Client: The target is a bacterial HIT domain-containing protein, and the binder is a 67-residue minibinder.
Target sequence: MSEDCLFCKFIVRDIEPDVVAESELALAFRDINPQAPTHVLVIPKKHVATAAELGEHPGDLAAVVALAAQVAQDEGLGAGYRLVTNTGADAGQSVFHCHFHLLGGRTMAWPPG
Starting binder, our first reference: SLDVSEAEVERLFQRMARARDAYRAAAELGLPIPESDGGAEAEKIIKMSDDDLRRYVRARLRRWRAQ

Here is the predicted structure of the unmutated complex.
Amino acid sequence: MSEDCLFCKFIVRDIEPDVVAESELALAFRDINPQAPTHVLVIPKKHVATAAELGEHPGDLAAVVALAAQVAQDEGLGAGYRLVTNTGADAGQSVFHCHFHLLGGRTMAWPPG
Amino acid sequence: SLDVSEAEVERLFQRMARARDAYRAAAELGLPIPESDGGAEAEKIIKMSDDDLRRYVRARLRRWRAQ
């Protein structure tokens, strides 16, 4: 558990985020600056920096994706949604606790960036 | 595009204000402010008054309706 990681503090509720859903291995909470009508961050409770590192823990990765899918269903995103995870500075990663952006509730543009 | 209702504005404002409050608590503890993308926007949002945040929300909802 990283002492300087805000997402770790969200997980243990030292600071209370706007929680949408939680499972044994994952937490979902709303982004502070939503880019779509639904913009939820889904994170593993395990502190790893990137999706590549999370992939070395298949159960944790599956739990994150499953919780994201559950939230998408609960938020009424049957028409579609986008899952994004950013790795490294060129992708815009600024928090080094792996997180997936769940984006939906509007038409999503292409290209992605 | 259609105008955004004030009920919609208030609903999104309340969601963002709750998130803003959590991030303000983090800033008060000296923690780095996490940013899902574009870190400068989170720092701007935590400094916004309620009135500024409602204005920000209204502009955001109008942009989404235009798409």
């Amino acid at each position: 558990m990283s002492e300087d990681c805000l997402f770790c503090k969200f997980i243990v509720r030292d600071i209370e985020p706007d929680v949408v859903a939680e499972s044994e291995l994952a937490l979902a909470f709303r982004d502070i600056n939503p880019q779509a009508p639904t913009h939820v961050l889904v994170i593993p409770k395990k502190h790893v920096a990137t999706a590549a590192e999370l992939g070395e823990h298949p159960g944790d990765l599956a739990a994150v994706v499953a919780l994201a899918a559950q939230v998408a269903q609960d938020e009424g995103l049957g028409a579609g949604y986008r899952l994004v995870t950013n790795t490294g500075a060129d992708a815009g990663q600024s928090v080094f606790h792996c997180h997936f952006h769940l984006l939906g509730g509007r038409t999503m543009a292409w290209p992605p960036g | 595009s259609l105008d955004v209702s004030e009920a919609e504005v208030e609903r999104l404002f309340q969601r963002m204000a709750r998130a803003r409050d959590a991030y303000r608590a983090a800033a008060e503890l000296g923690l780095p402010i996490p940013e899902s993308d574009g870190g400068a926007e989170a720092e701007k949002i935590i400094k916004m008054s309620d009135d500024d945040l409602r204005r920000y929300v209204r502009a955001r909802l109008r942009r989404w309706r235009a798409q």
Everything said here about contacts and outcomes is what a structure prediction model expects, not a measurement, and real binding may differ. The first step is I45W, in the binder's helix 2. What does it do?

Consultant: Predicted affinity falls sharply, so the reference stays as it is. In the reference, I45 packs against the target's I32 and N33. W45 keeps both neighbors and adds the target's P34, yet the result is much poorer. Perhaps tryptophan is simply too large for a place that isoleucine fills well.

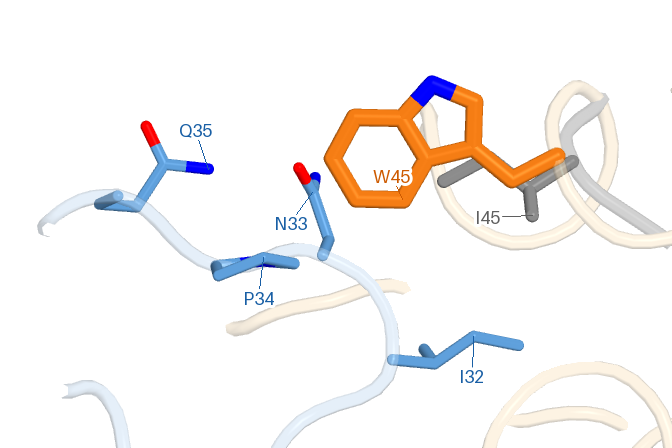
Close-up of I45W, with the old side chain in gray, the new one in orange and the target's I32, N33, P34 and Q35 in blue. The close-ups each come from a single predicted structure, whose polar contacts are dashed; only those that persist from model to model count as bonds in the text.

Client: Next is E35P, in the loop between helices 1 and 2.

Consultant: It is predicted to be harmless, with no real gain, and the reference stands. E35 reaches the target's S94 through a backbone hydrogen bond. P35 keeps that bond and also packs against S94, while the backbone of the binder's S36 gains a hydrogen bond to the same residue. Since the original bond never depended on the glutamate side chain, losing that side chain may cost little.

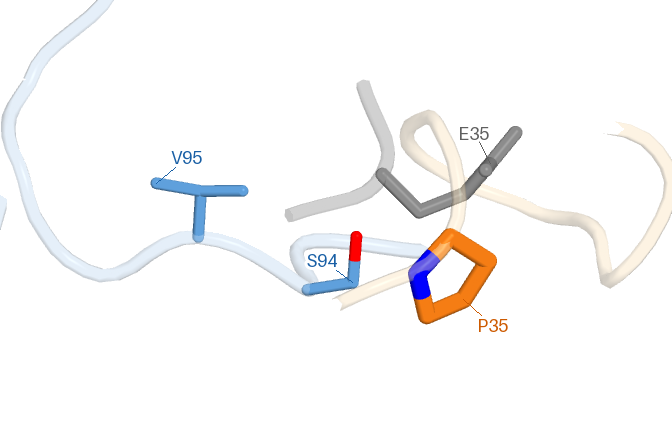
Close-up of E35P beside the target's S94 and V95.

Client: What about three substitutions together: Y23V in helix 1, with L31N and D37T in the loop?

Consultant: The trio is predicted to be very harmful and is not carried forward. In the reference, Y23 packs on the target's L6, F10 and I32, L31 packs on its K9, and D37 hydrogen-bonds to N86 while touching H101. With the changes, the model no longer places these residues reliably, so there are no new contacts to interpret. The trio removes an aromatic ring, a greasy side chain and a negative charge at once, and this step can't say which loss matters most.

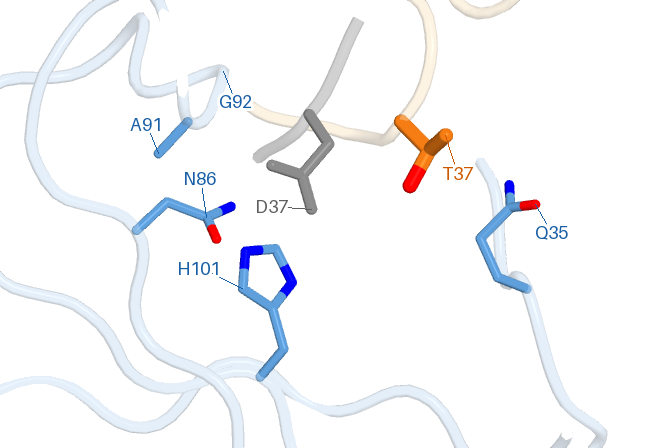
Close-up of D37T with the target's Q35, N86, A91, G92 and H101.

Client: Another trio: R18Y and Y23E in helix 1, plus E35K in the loop.

Consultant: Predicted affinity drops steeply again, and the reference is kept. R18 forms a salt bridge with the target's D18, Y23 sits among L6, F10 and I32, and E35 has its backbone bond to S94. The modelled pose of the variant is too uncertain to show what replaces them. One plausible problem is Y23E, which would set a negative charge among greasy target residues, but the three effects are not separated.

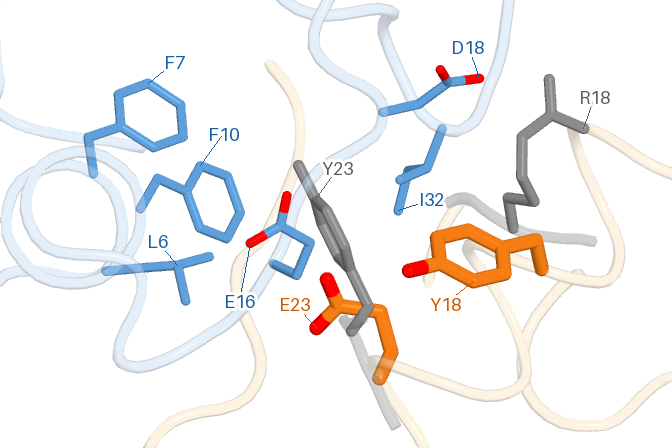
Close-up of R18Y and Y23E with the target's L6, F7, F10, E16, D18 and I32.

Client: Then M16V and A22V in helix 1, with I46N in helix 2.

Consultant: Together they are predicted to be harmless, and the reference does not change. V16 still packs on the target's P34, as M16 does. A22 makes only slight contact with I15, E16 and P17, whereas V22 packs on F10, E16 and P17. I46 grazes I32, and N46 has no steady contact. Two hydrogen bonds disappear elsewhere, from the binder's Y56 and W64, while R15 gains a salt bridge with the target's E75. Gains and losses may offset each other, though the contacts can't prove it.

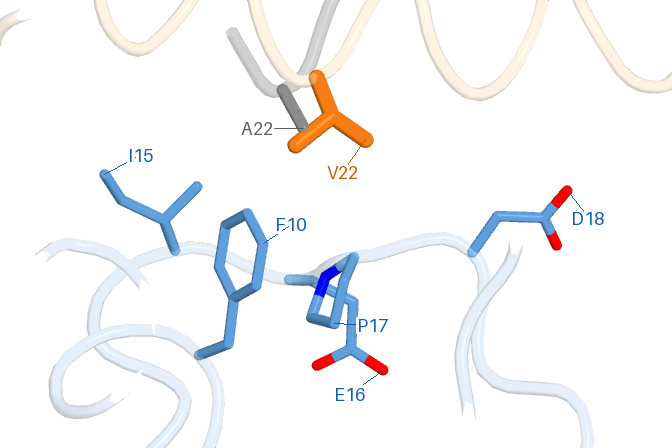
Close-up of A22V with the target's F10, I15, E16, P17 and D18.

Client: V57A, in helix 3?

Consultant: Predicted affinity rises, and V57A becomes part of the new reference. Neither V57 nor A57 has a steady contact with the target, so the interface offers no direct explanation. An effect within the binder itself is possible, but nothing here shows one.

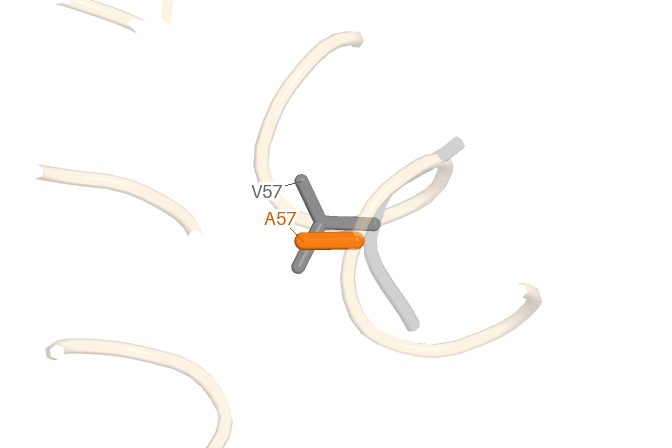
Close-up of V57A, where no target residue is near enough to be drawn.

Client: On that reference, the step combines D37N and G39S, near the start of helix 2, with W64F in helix 3.

Consultant: The combination is predicted to be harmful, so it is dropped. D37 now has a rich set of partners: hydrogen bonds to the target's N86, S94, H99 and H101, and packing around several of them. N37 gives these up for a single hydrogen bond to the backbone of N33. Position 39 has no steady contact before or after. F64 still packs on P34, Q35, A36 and P37, but loses R106 and the hydrogen bond to Q35's backbone. The loss of aspartate's charge may contribute, but the step does not isolate it.

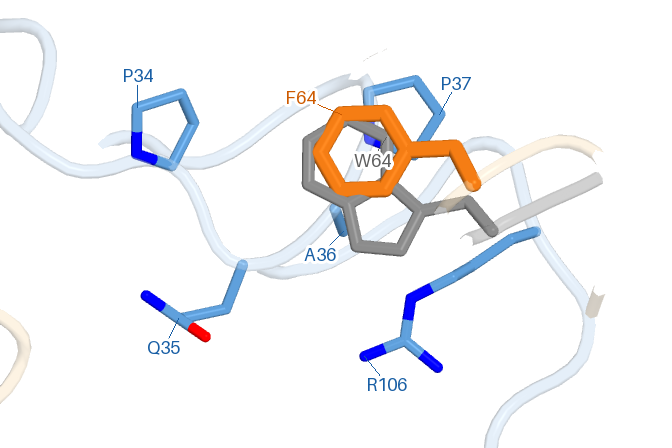
Close-up of W64F, from the combined step, with the target's P34, Q35, A36, P37 and R106.

Client: And W64F alone?

Consultant: Alone, it is predicted to be harmless, and the reference stays put. F64 packs on the target's Q35, A36, P37 and R106, giving up only P34 and the hydrogen bond to Q35's backbone. An aromatic ring seems to be enough here. This also suggests that the previous setback came from D37N, G39S or their combination with W64F, rather than from W64F by itself.

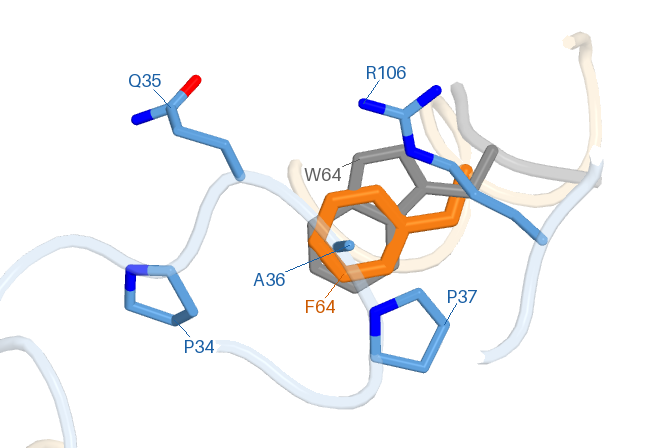
Close-up of W64F as a single substitution, with the target's P34, Q35, A36, P37 and R106.

Client: Back to helix 2 with I45K.

Consultant: Predicted affinity falls, and I45 is retained. K45 still packs on the target's I32 and trades its packing on N33 for a hydrogen bond to that residue. The new bond doesn't rescue the design, perhaps because a charged side chain suits this spot beside I32 less well than a greasy one.

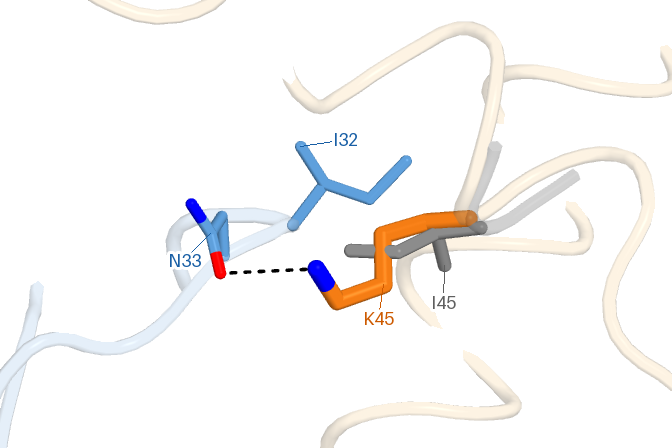
Close-up of I45K with the target's I32 and N33.

Client: D21P, in helix 1?

Consultant: It is predicted to be helpful, and the reference now carries D21P as well as V57A. That is a surprise, because proline often disrupts helices. Position 21 has no steady target contact in either version. Elsewhere the binder's L12, R20 and A22 gain packing on P34, I32 and F10, while L29 loses I15 and D37 loses hydrogen bonds to N86 and H101. This mixed picture doesn't explain the gain.

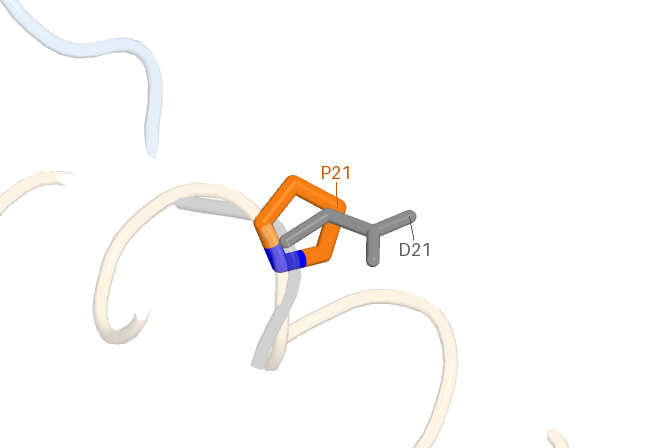
Close-up of D21P, with no target residue near enough to be drawn.

Client: Now R15E in helix 1, L31I in the loop and I45V in helix 2.

Consultant: As a group they are predicted to be harmful, and none is kept. R15 packs on the target's R30, forms a salt bridge with E75 and hydrogen-bonds to the backbone of P37. E15 instead pairs with R30 and faces the like charge of E75. I31 loses contact with D4 but keeps L6 and K9, and V45 keeps both I32 and N33. The reversed charge near E75 is a reasonable suspect, but no more than that in a group of three.

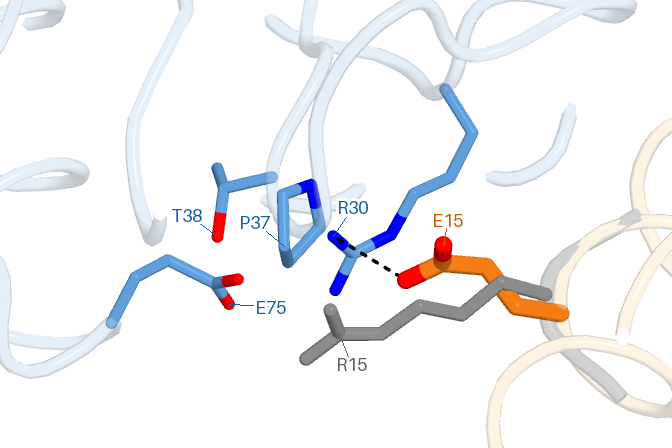
Close-up of R15E with the target's R30, P37, T38 and E75.

Client: E35L, in the loop?

Consultant: This one is predicted to be harmless, and the reference is unchanged. The E35 side chain hydrogen-bonds to the target's S94, H99 and H101 and packs near N86, G92 and Q93. L35 loses all of that, but keeps the backbone hydrogen bond to S94 and packs on it. As with E35P, the shared backbone bond may matter more than the side chain's polar contacts.

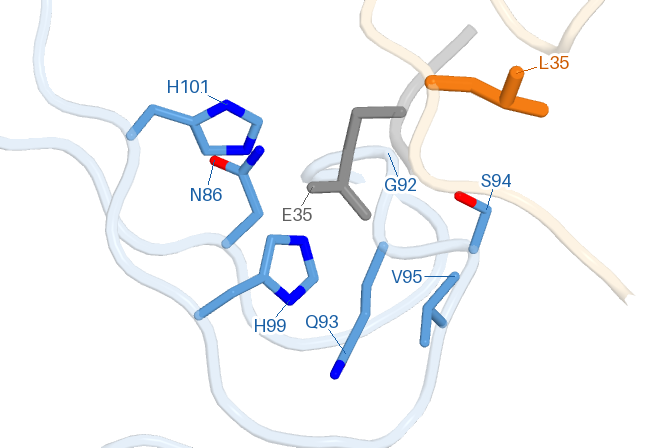
Close-up of E35L with the target's N86, G92, Q93, S94, V95, H99 and H101.

Client: R15Y, by itself?

Consultant: Predicted affinity falls, so arginine stays. Y15 packs on the target's R30, P34 and H39 and hydrogen-bonds to H39's backbone. Meanwhile the binder's R11 takes over the salt bridge with E75 and the bond to P37's backbone. Those contacts survive through another residue, so their loss is a poor explanation. The bulky ring may fit badly here.

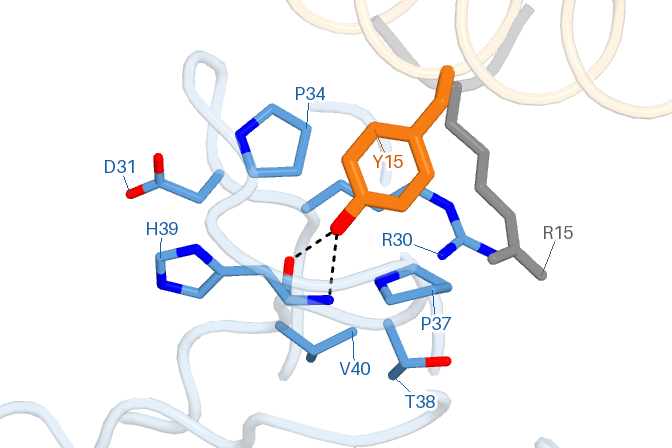
Close-up of R15Y with the target's R30, D31, P34, P37, T38, H39 and V40.

Client: W64Q, in helix 3?

Consultant: It is predicted to be harmful, and W64 remains. The tryptophan packs on the target's P34, Q35, A36, P37 and R106, whereas Q64 has no steady contact at all. Phenylalanine was tolerated here, so the likely need is for a broad aromatic side chain, which glutamine can't supply.

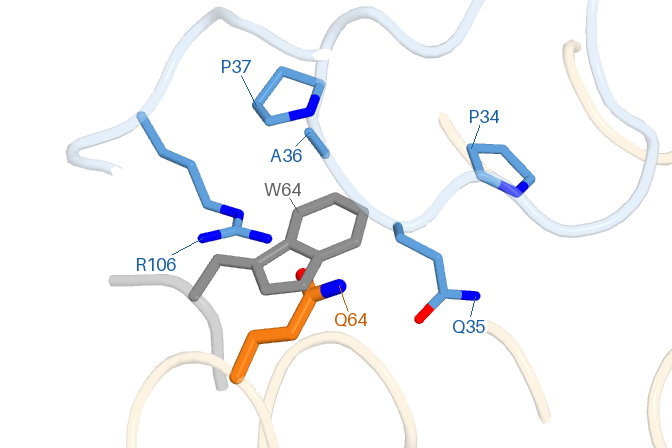
Close-up of W64Q with the target's P34, Q35, A36, P37 and R106.

Client: Q67E, at the binder's C-terminal end?

Consultant: Predicted affinity hardly moves, and the reference holds. Q67 hydrogen-bonds to the target's R106, and E67 replaces that with a salt bridge. Opposite charges suit each other, but the exchange brings no visible benefit, perhaps because R106 already had a polar partner.

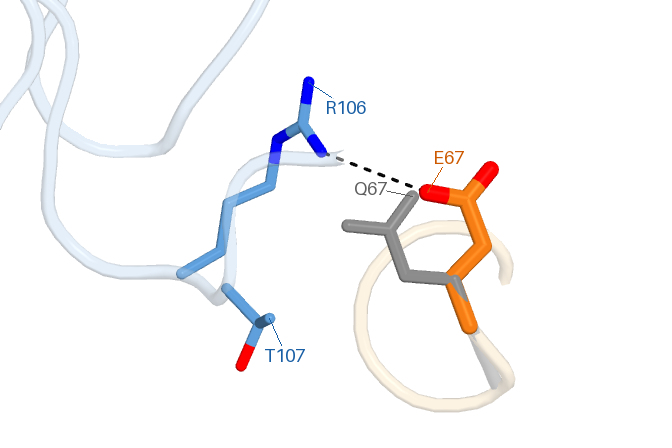
Close-up of Q67E with the target's R106 and T107.

Client: Next, D3E near the N-terminus, S36D in the loop and R60K in helix 3.

Consultant: Predicted affinity rises, and all three join the reference. Position 3 has no steady contact in either version, and D36 only grazes the target's N33. K60 retains R60's hydrogen bonds to N33 and to P34's backbone, and adds packing on P34. Lysine preserves the positive charge, which may be why those bonds survive. The gain belongs to the trio, since no step separates its members.

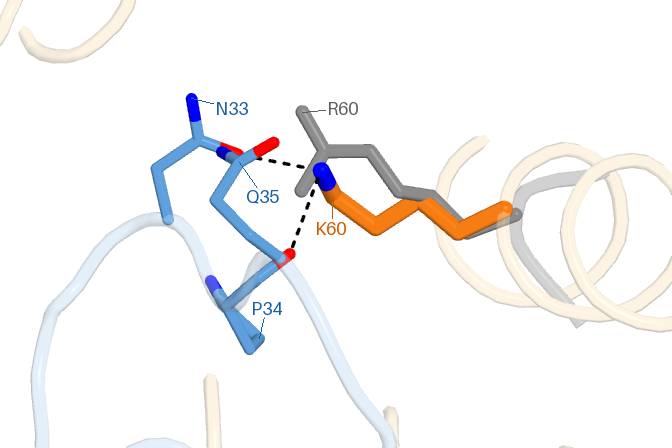
Close-up of R60K with the target's N33, P34 and Q35.

Client: M16R, in helix 1?

Consultant: It is predicted to be severely harmful, and M16 stays. Methionine packs on the target's P34, while the model can't place R16 dependably. Valine was tolerated here in company with other changes, so the trouble may lie in swapping a greasy side chain for a long, charged one.

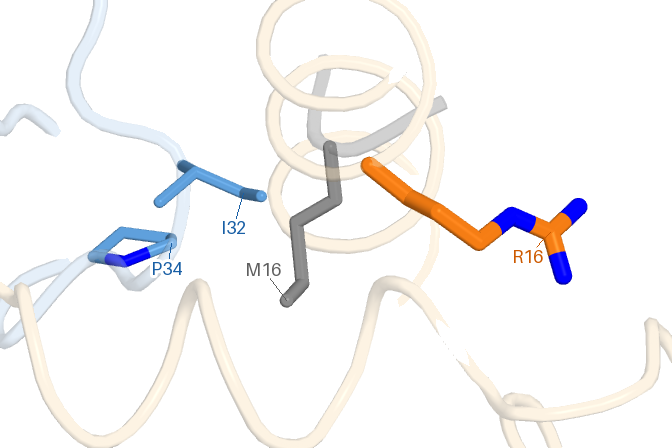
Close-up of M16R laid onto the earlier design's pose, with the target's I32 and P34.

Client: A42I, in helix 2?

Consultant: Predicted affinity falls, and alanine is kept. Both A42 and I42 pack on the target's I32, so the direct contact looks much the same. Elsewhere, Y23 loses its hydrogen bond to R30's backbone, and A22 and P34 each lose a packing contact. The larger side chain may crowd the interface.

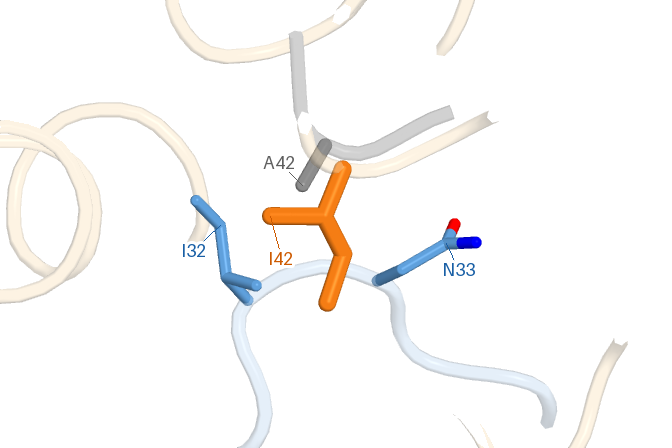
Close-up of A42I with the target's I32 and N33.

Client: R15T, in helix 1?

Consultant: It is predicted to be harmless, and the reference is unchanged. T15 still packs on the target's R30 but loses the salt bridge with E75 and the hydrogen bond to P37's backbone. Those polar contacts therefore look dispensable in the model, and a small side chain seems easier to accommodate here than tyrosine.

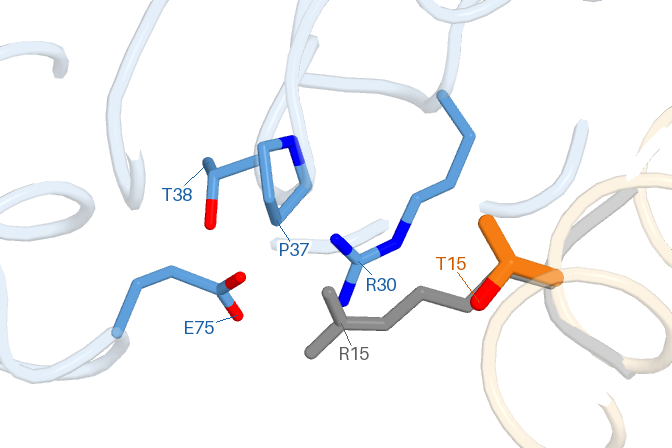
Close-up of R15T with the target's R30, P37, T38 and E75.

Client: Which design is best overall, and what does it carry?

Consultant: The best is the current reference, with V57A, D21P, D3E, S36D and R60K. Its predicted affinity is far above that of the starting binder.
Final binder sequence: SLEVSEAEVERLFQRMARARPAYRAAAELGLPIPEDDGGAEAEKIIKMSDDDLRRYARAKLRRWRAQ

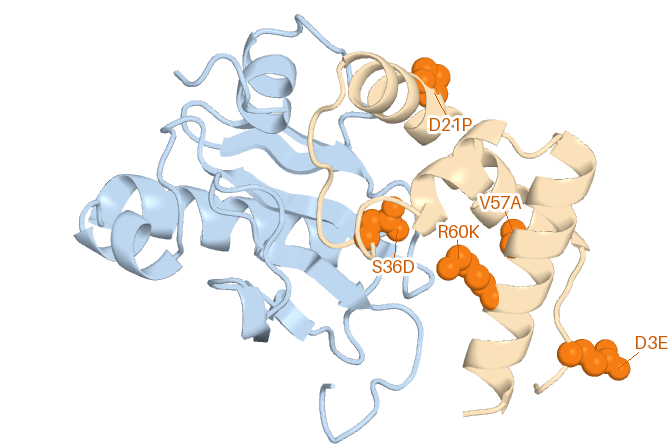
The whole final complex, with the target in pale blue, the binder in pale orange and the side chains that differ from the start as orange spheres.

Client: So what does this target want from a binder?

Consultant: The predictions favor a mostly greasy core with polar contacts around it. At position 45, isoleucine beside the target's I32 and N33 is preferred to tryptophan or lysine; valine was tried only in a harmful group. Position 42 favors small alanine over isoleucine. Position 16 favors an uncharged, greasy side chain against P34, and arginine is best avoided. Position 64 needs an aromatic ring over the stretch from P34 to P37: tryptophan or phenylalanine, not glutamine.

Y23 fills the space among L6, F10 and I32, and keeping it is prudent, although its replacements were tested only in harmful groups. The same caution applies to R18, which pairs with the target's D18, and to D37. Position 35 tolerates proline or leucine, perhaps because the backbone bond to S94 remains, while lysine appeared only in a harmful trio. Position 15 accepts arginine or threonine but not tyrosine, and glutamate remains doubtful. At position 60, lysine keeps the polar link to N33 and P34, though its own share of the gain is unknown. At position 67, glutamine and glutamate both suit R106.

Finally, V57A and D21P are predicted to help without touching the target, so positions away from the interface deserve attention too.